The target is a toxin of the RelE/StbE family from Pseudomonadota. Toxins of this family belong to bacterial toxin–antitoxin systems, in which a partner antitoxin holds the toxin in check.

Target sequence: MIVVWLQDALDDLDRNIDYIAERNPSAAVDQDELITDQVSAHANFPEMGRTGRMKTTRELVIQGTAFIAVYRVKKRYKIVEVIRLLHGNQQWP

The binder is a nanobody, a single antibody domain that reaches its target mainly through three loops, CDR1, CDR2 and CDR3. Its residues are numbered sequentially along the chain, not by an antibody scheme.

Starting design: QVQLVESGGGLVQAGGSLRLSCAASGRTDNIVALGWFRQAPGKEREFVAVVLYRGDFTDYAHSVKGRFTISRDNAKNTVYLQMNSLKPEDTAVYYCAVLQLLEGRKNELYWGQGTQVTVSS

This is the structural model for those sequences.
């Protein structure tokens, strides 16, 4: 499946990675790679992740980070849409 | 392109063990994950196991959890599947799969040619 990051999710990623980079640039690279690698693997190896807080979405806990990817699967188009990237205690919606 | 060669399949009695190997060669940069799928005759190809290239994360299909173990050797670009306590329902062609991140945001999933595993009762 193809991964599509919606603008809100890209903004979440950039904000969180920039925050880390201000303090530890190498950690920011590591976290960015963990997030993108696991989202990509999940789109192609379907047993990863769990059901999300809302019935129309799913959540993938990003191992090795404090982040959760909120996504939805559009099977007809073979797309995984990343809706948000949340810090673990962040309230959403 | 990456090339994948599986080995280690064969005929085994129920309760037995096999170890599958898959060696990646050619273009092996930017590997994200390595895994195994299987396909029995007349069925869809199904996920078996995955390991991330980076970090220690693994995951398994429920039907093989506790019996199968995936591992990798990044220096050899090789992924392994240790299959224990084999059952007749494990009979399938087993396919190695490699996920690579290519230029831009392009994800490519590459497949081996498969190795037959047959479990007799």
């Amino acid at each position: 499946m193809i991964v599509v990051w919606l603008q809100d999710a890209l903004d979440d990623l950039d904000r969180n990675i920039d925050y880390i980079a201000e303090r530890n640039p190498s950690a920011a690279v590591d976290q960015d790679e963990l997030i993108t690698d696991q989202v990509s693997a999940h789109a192609n190896f379907p047993e990863m992740g769990r059901t999300g807080r809302m019935k129309t979405t799913r959540e993938l806990v990003i191992q090795g980070t404090a982040f959760i990817a909120v996504y939805r699967v559009k099977k007809r188009y073979k797309i995984v849409e990343v809706i948000r990237l949340l810090h673990g205690n962040q309230q959403w919606p | 392109q990456v090339q994948l060669v599986e080995s280690g399949g064969g005929l085994v009695q129920a309760g037995g063990s096999l170890r599958l190997s898959c060696a990646a060669s050619g273009r092996t940069d930017n590997i994200v994950a390595l895994g195994w799928f299987r396909q029995a005759p007349g069925k869809e190809r199904e996920f078996v196991a995955v390991v991330l290239y980076r970090g220690d994360f693994t995951d398994y299909a429920h039907s093989v959890k506790g019996r199968f173990t995936i591992s990798r050797d990044n220096a050899k670009n090789t992924v392994y599947l240790q299959m224990n306590s084999l059952k007749p329902e494990d009979t399938a062609v087993y396919y190695c799969a490699v996920l690579q991140l290519l230029e831009g945001r392009k994800n490519e999933l590459y497949w081996g040619q498969g190795t037959q595993v047959t479990v007799s009762s």

The structures and the rankings here are all computed, and no experiment stands behind either.

In the starting model, the target's Phe45 is the hub. Around it gather the binder's Ala33 (CDR1), Phe37 and Phe47 (framework), Val50 (CDR2), and Ala97 and Leu109 (CDR3). Phe47 also touches the target's Pro46. At the edges, binder Val32 meets target Asp37, Leu52 meets Gln38, Phe57 meets Met48 and Gln63, and Asp59 meets Met48. Binder Arg54 forms a salt bridge with target Glu33. In CDR3, Leu99 lies against target Ser40, Ala41 and Asn44, while Asn107 hydrogen-bonds to Ser40. This is the first working design.

## p.Ala33Ile + p.Arg54His

This variant enlarges a small CDR1 residue and replaces a CDR2 arginine with histidine. It ranks lower than the working design, which stays in place. Ala33 had touched target Phe45, and Arg54 had paired with target Glu33. The new model is too uncertain to show what replaces those contacts. Extra bulk at 33 and a weaker positive charge at 54 could each contribute, and the pair cannot be separated.

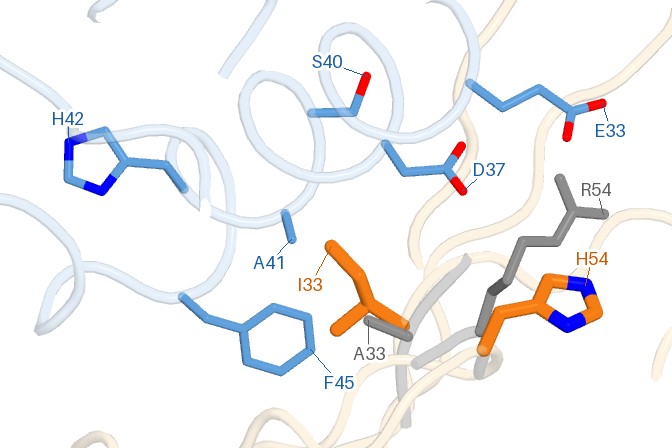
p.Ala33Ile + p.Arg54His laid onto the earlier pose, with old side chains in gray, new ones in orange and target residues, including Glu33 and Phe45, in blue. Each close-up shows one of several predicted models, with close polar atoms joined by dashes; the text goes by what most predictions agree on, which may be fewer bonds.

## p.Gly35Thr

Here a CDR1 glycine, with only a marginal contact to target Phe45, becomes threonine. The substitution is predicted to weaken binding, and it is not kept. No reliable arrangement emerges for Thr35. A likely reason is size: glycine has no side chain, and threonine needs room beside Phe45.

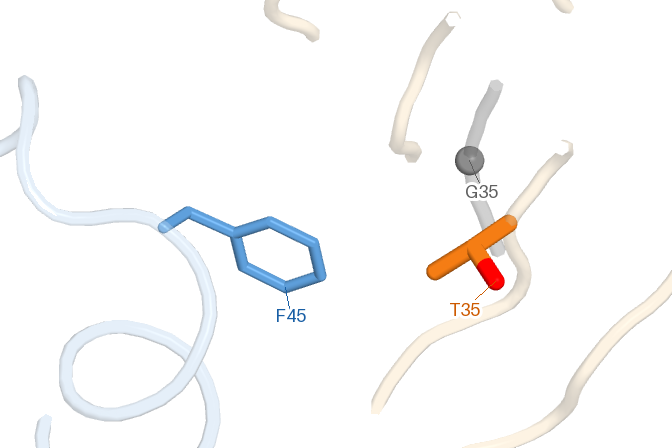
p.Gly35Thr beside target Phe45.

## p.Leu52Ile + p.Leu99Trp

One substitution reshapes a CDR2 side chain, and the other puts a large aromatic ring in CDR3. The variant comes out behind in the prediction, so the working design is unchanged. Leu52 had rested on target Gln38, and Leu99 on Ser40, Ala41 and Asn44. Neither replacement can be placed with confidence. Tryptophan's bulk may be the larger disturbance, but the variant does not isolate it.

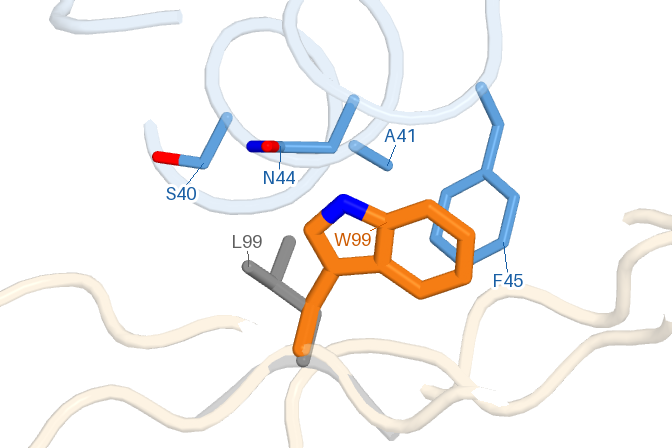
p.Leu99Trp laid onto the earlier pose, near target Ser40, Ala41, Asn44 and Phe45.

## p.Leu99Ile

This variant changes only the shape of the CDR3 side chain that lies against target Ser40, Ala41 and Asn44. It is predicted to destabilize the complex, and the working design stands. Isoleucine is as greasy as leucine but branches closer to the backbone, so shape may matter here. With no dependable pose for Ile99, that remains a tentative reading.

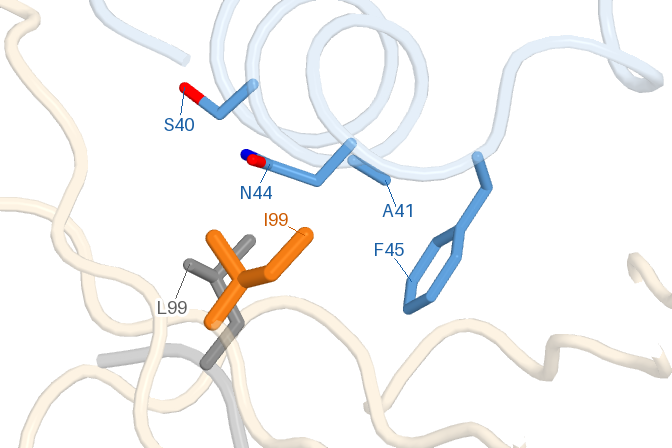
p.Leu99Ile near target Ser40, Ala41, Asn44 and Phe45.

## p.Leu99Val + p.Asn107Glu

Two CDR3 positions change together: Leu99 is shortened, and Asn107, which hydrogen-bonds to target Ser40, gains a negative charge. The pair is predicted to be harmful and is dropped. The model gives no trustworthy replacement for either contact. Valine is smaller than leucine and glutamate is charged, and either change could be at fault.

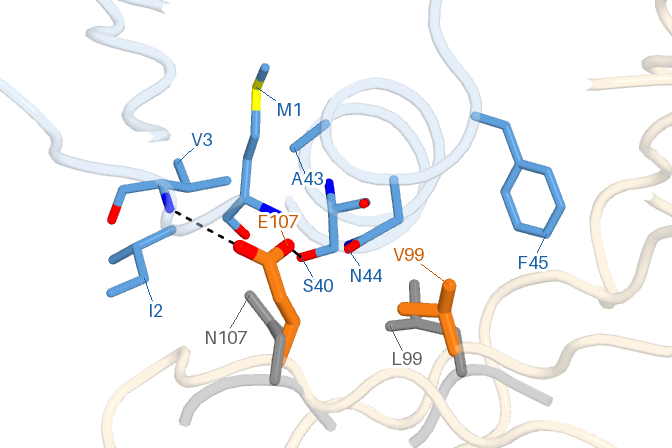
p.Leu99Val + p.Asn107Glu, with target Ser40, Asn44 and Phe45 among the residues shown.

## p.Asn107Asp

This variant gives Asn107 a negative charge while nearly preserving its size. The substitution is predicted to be harmless, ranking level with the working design, which is retained. Asn107 had hydrogen-bonded to target Ser40, and Asp107 does the same. Both side chains are short and polar, which probably explains the tie.

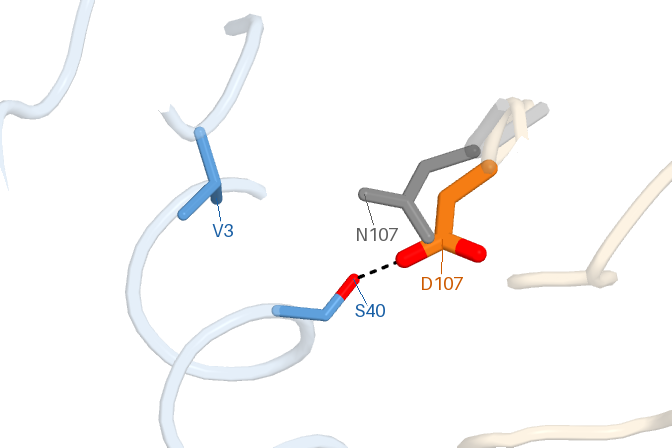
p.Asn107Asp near target Val3 and Ser40.

## p.Leu101Arg

At CDR3 position 101, a leucine without a steady target contact becomes arginine. The variant ranks higher and becomes the new working design. Arg101 forms a salt bridge with target Asp37 and lies against Glu33. The binder also shifts: Arg54 exchanges its salt bridge with target Glu33 for one with Asp30 and touches Leu34, while binder Arg105 gains a salt bridge with Asp32. The gain plausibly reflects positive charge meeting an acidic patch.

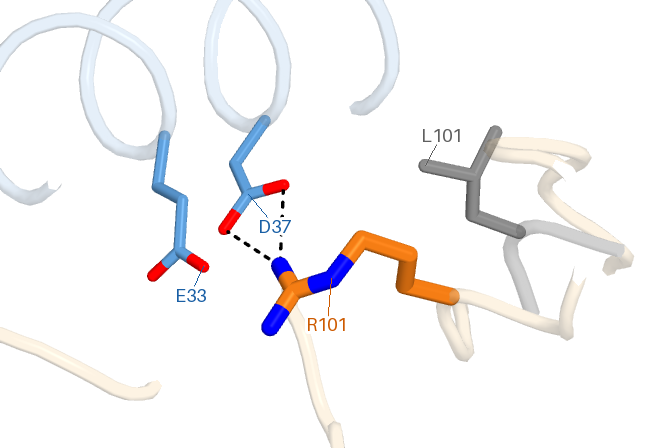
p.Leu101Arg near target Glu33 and Asp37.

## p.Thr58Ala

This substitution trims a CDR2 side chain that has no steady contact with the target. It leaves the predicted ranking essentially level, and the working design is kept. Ala58 makes no steady contact either. Binder Phe47 newly touches target Glu47, with no visible benefit. A residue that contributes little directly can probably be trimmed at little cost.

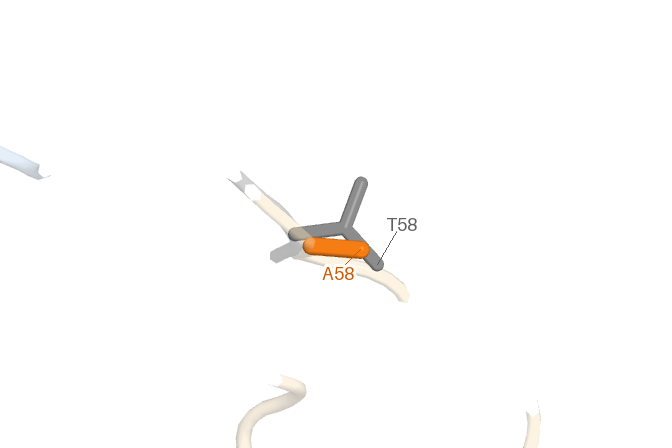
p.Thr58Ala, with no target residue close enough to be drawn.

## p.Gly35Met

Position 35 in CDR1 now receives a long, flexible, greasy side chain. The variant ranks far lower, and the working design continues without it. Glycine only grazed target Phe45, and the model finds no convincing place for methionine. As with threonine at this position, added size is the likely problem.

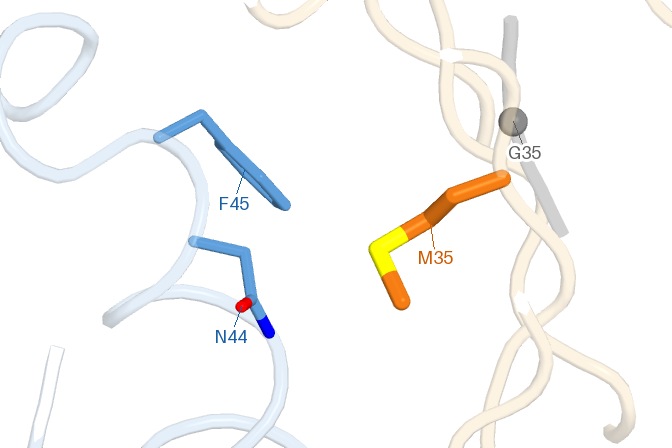
p.Gly35Met near target Asn44 and Phe45.

## p.Asn107Tyr

The CDR3 residue that contacts and hydrogen-bonds to target Ser40 becomes a large aromatic one with a hydroxyl group. The substitution is predicted to strengthen binding, and it joins the working design. Tyr107 still touches Ser40, and it adds contact with Asp37 and hydrogen bonds to Thr36 and Asp37, including one to the backbone of Asp37. A broader side chain that is also polar seems to suit this mixed surface.

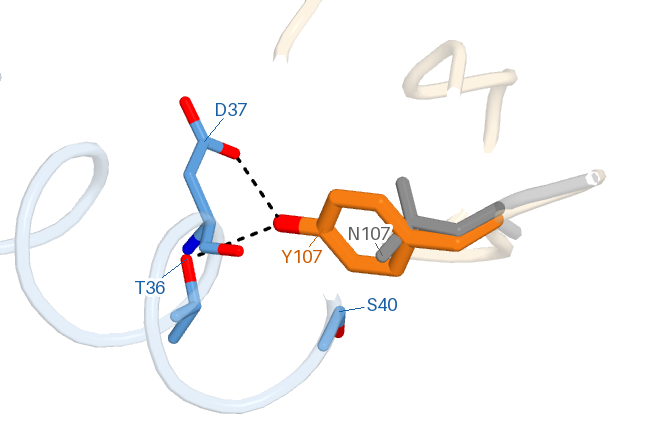
p.Asn107Tyr near target Thr36, Asp37 and Ser40.

## p.Asp59Ile + p.Tyr107Leu

This variant makes two positions greasy: Asp59 in CDR2, which touches target Met48, and Tyr107 in CDR3. It is predicted to destabilize the complex severely, and the working design stays as it was. The contacts of Tyr107 with Thr36, Asp37 and Ser40 have no reliable successor, nor does that of Asp59. Leucine lacks both ring and hydroxyl, which may hurt, but Asp59 changed too.

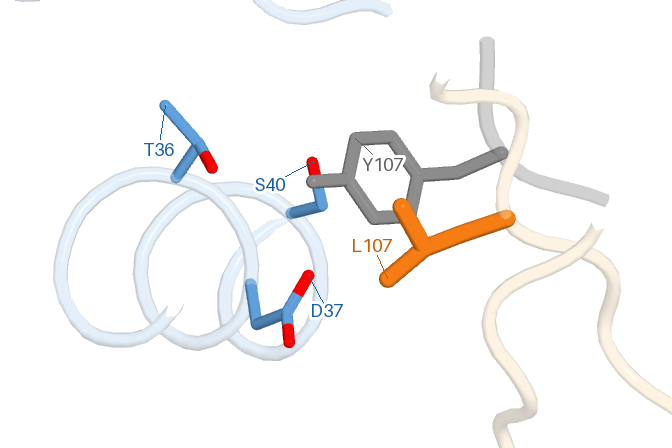
p.Tyr107Leu near target Thr36, Asp37 and Ser40.

## p.Arg101Thr

Arg101, which forms salt bridges with target Glu33 and Asp37, becomes a short, uncharged threonine. The variant finishes about even in the prediction, so the working design keeps its arginine. Thr101 has no steady target contact. Binder Arg105, however, takes up a salt bridge with Asp37 and a hydrogen bond to Thr36, giving up its salt bridge with Asp32. That neighboring positive charge may compensate for the loss.

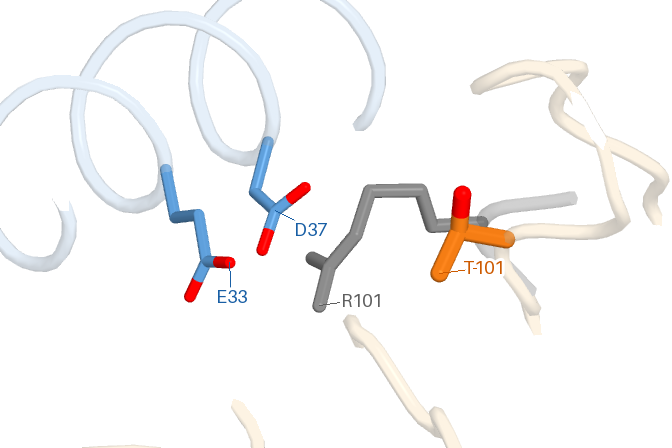
p.Arg101Thr near target Glu33 and Asp37.

## p.Ala33Asp + p.Gly35Asn

Two small CDR1 residues near target Phe45 become polar, one of them charged. The variant falls far behind in the prediction and is not adopted. Asp33 and Asn35 make only marginal contacts. Elsewhere, binder Phe37 loses Phe45, Leu52 loses Gln38, and Phe57 loses Gln63; a new salt bridge between Arg105 and target Asp14 does not make up for this. Polar groups probably fit poorly beside an aromatic ring, though the pair cannot be split.

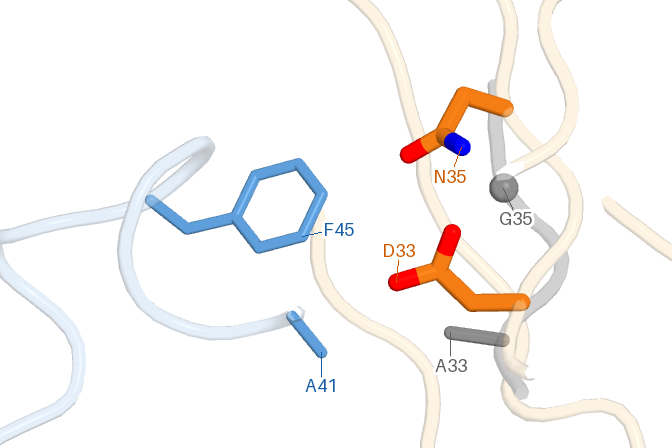
p.Ala33Asp + p.Gly35Asn near target Ala41 and Phe45.

## p.Leu109Tyr

In CDR3, a leucine touching target Asn44 and Phe45 becomes tyrosine. The substitution is predicted to weaken binding, and leucine stays. Tyr109 contacts and hydrogen-bonds to Asn44 but loses Phe45, as does binder Phe37, while Leu99 loses Asn44. Arg105 gains a salt bridge with target Asp14. The new polar contacts seem not to repay the loss of greasy contact around Phe45.

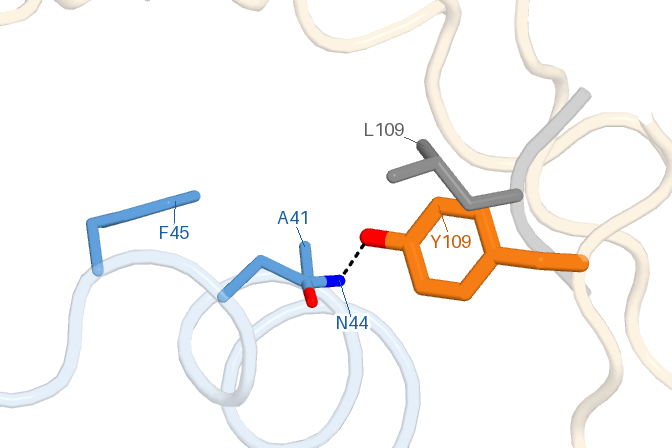
p.Leu109Tyr near target Ala41, Asn44 and Phe45.

## p.Leu99Asp + p.Gly104Arg

Two CDR3 positions gain opposite charges: Leu99 becomes aspartate, and Gly104, with no steady target contact, becomes arginine. The variant comes out ahead in the prediction and is the new working design. Asp99 still touches target Ser40, hydrogen-bonds to Ser40 and Asn44, and reaches the backbone of Ala41. Arg104 forms a salt bridge with target Asp32. Arg105 adds Leu13 and a salt bridge with Asp14, and Phe47 touches Glu47. Both new side chains find polar or charged partners, but their shares of the gain are unknown.

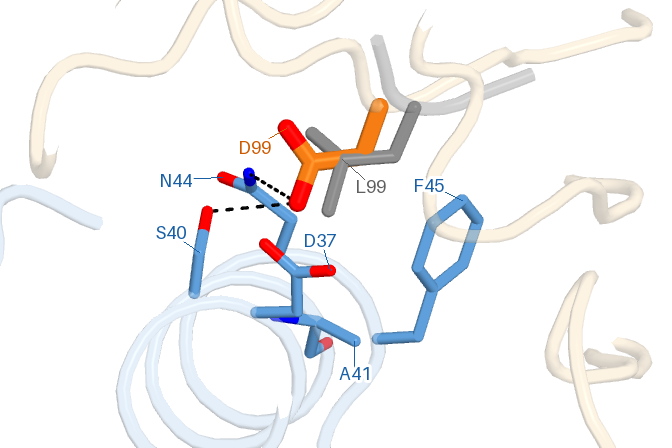
p.Leu99Asp near target Asp37, Ser40, Ala41, Asn44 and Phe45.

## p.Ala33Trp

The small CDR1 residue against target Phe45 now becomes the largest aromatic one. The variant ranks lower, and the working design keeps its alanine. Trp33 touches both Ala41 and Phe45, but the binder shifts. Ala97 loses Phe45, Phe47 loses Glu47, and Asp99 loses its hydrogen bond to Ser40. The ring's bulk probably displaces neighbors that were already well placed.

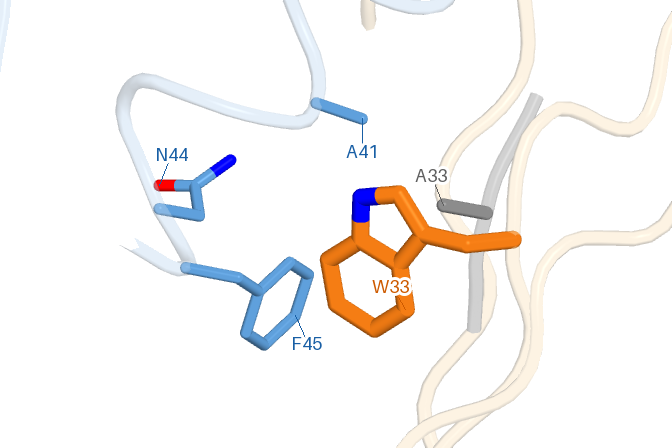
p.Ala33Trp near target Ala41, Asn44 and Phe45.

## p.Val32Ala

This variant shortens a CDR1 side chain that touches target Asp37. The substitution is predicted to be harmless, with no real change in rank, and the working design is left alone. Ala32 still touches Asp37. The part of valine that is removed probably adds little here.

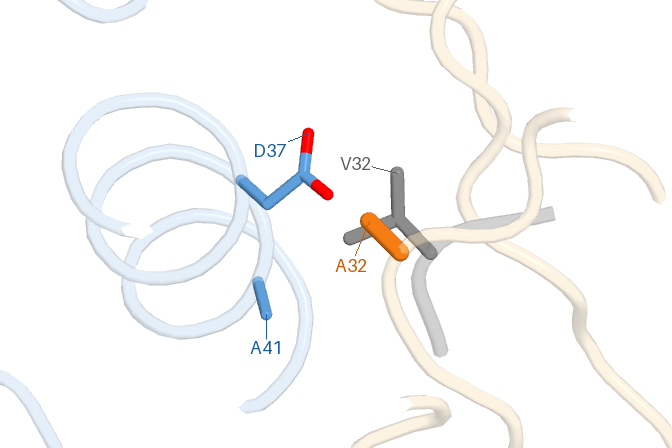
p.Val32Ala near target Asp37 and Ala41.

## p.Tyr107Phe

The tyrosine in CDR3 loses its hydroxyl group but keeps its ring. The variant ranks about the same, and the working design retains tyrosine. Phe107 gives up the hydrogen bonds to target Thr36 and Asp37 yet still lies against Thr36, Asp37 and Ser40. The ring's contact may therefore matter more than the hydrogen bonds in this prediction.

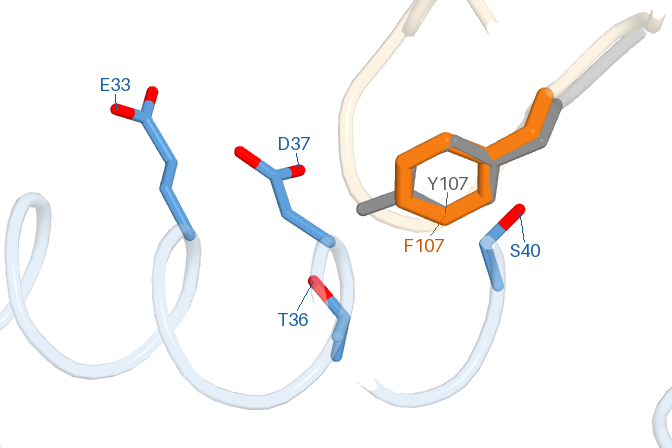
p.Tyr107Phe near target Glu33, Thr36, Asp37 and Ser40.

## The resulting design

The best design overall is the one reached with p.Leu99Asp + p.Gly104Arg, which also carries p.Leu101Arg and p.Asn107Tyr. It ranks far higher than the starting design, and its interface is modelled with confidence.

Final design: QVQLVESGGGLVQAGGSLRLSCAASGRTDNIVALGWFRQAPGKEREFVAVVLYRGDFTDYAHSVKGRFTISRDNAKNTVYLQMNSLKPEDTAVYYCAVDQRLERRKYELYWGQGTQVTVSS

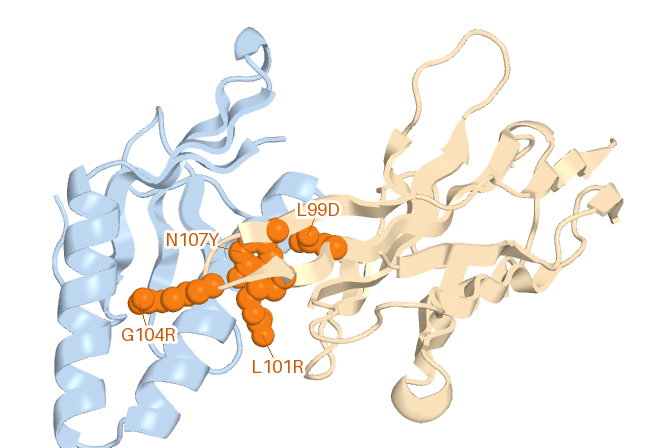
The whole final complex, with the target in pale blue, the binder in pale orange and the side chains that differ from the start as orange spheres.

## What this target wants from a binder

The predictions favor a compact, greasy cluster around target Phe45, built from binder Ala33, Phe37, Phe47, Val50, Ala97 and Leu109. Position 35 is best left as glycine: threonine ranks lower and methionine far lower. Position 33 favors alanine. Tryptophan ranks lower on its own, and isoleucine and aspartate fail in pairs that leave their own effects uncertain. At 109, leucine is preferred to tyrosine.

Facing the target's acidic residues, Asp14, Asp30, Asp32, Glu33 and Asp37, the predictions favor positive charge, supplied by binder Arg54, Arg101, Arg104 and Arg105. These arginines may partly cover for one another. Arg101 helps when introduced, yet replacing it later costs little. The value of Arg104 was never tested apart from Asp99.

Position 107 favors an aromatic ring against Thr36, Asp37 and Ser40. Tyrosine improves on asparagine, and phenylalanine matches tyrosine. Leucine there coincides with a large loss, although Asp59 changed at the same time. Position 99 is selective: isoleucine ranks below leucine, and valine and tryptophan do so in pairs, while aspartate, with its hydrogen bonds near Ser40 and Asn44, appears in the best design alongside Arg104. Positions 32 and 58 tolerate trimming to alanine.

The things to avoid are bulk or polarity crowded against Phe45, and new contacts bought by disturbing that cluster.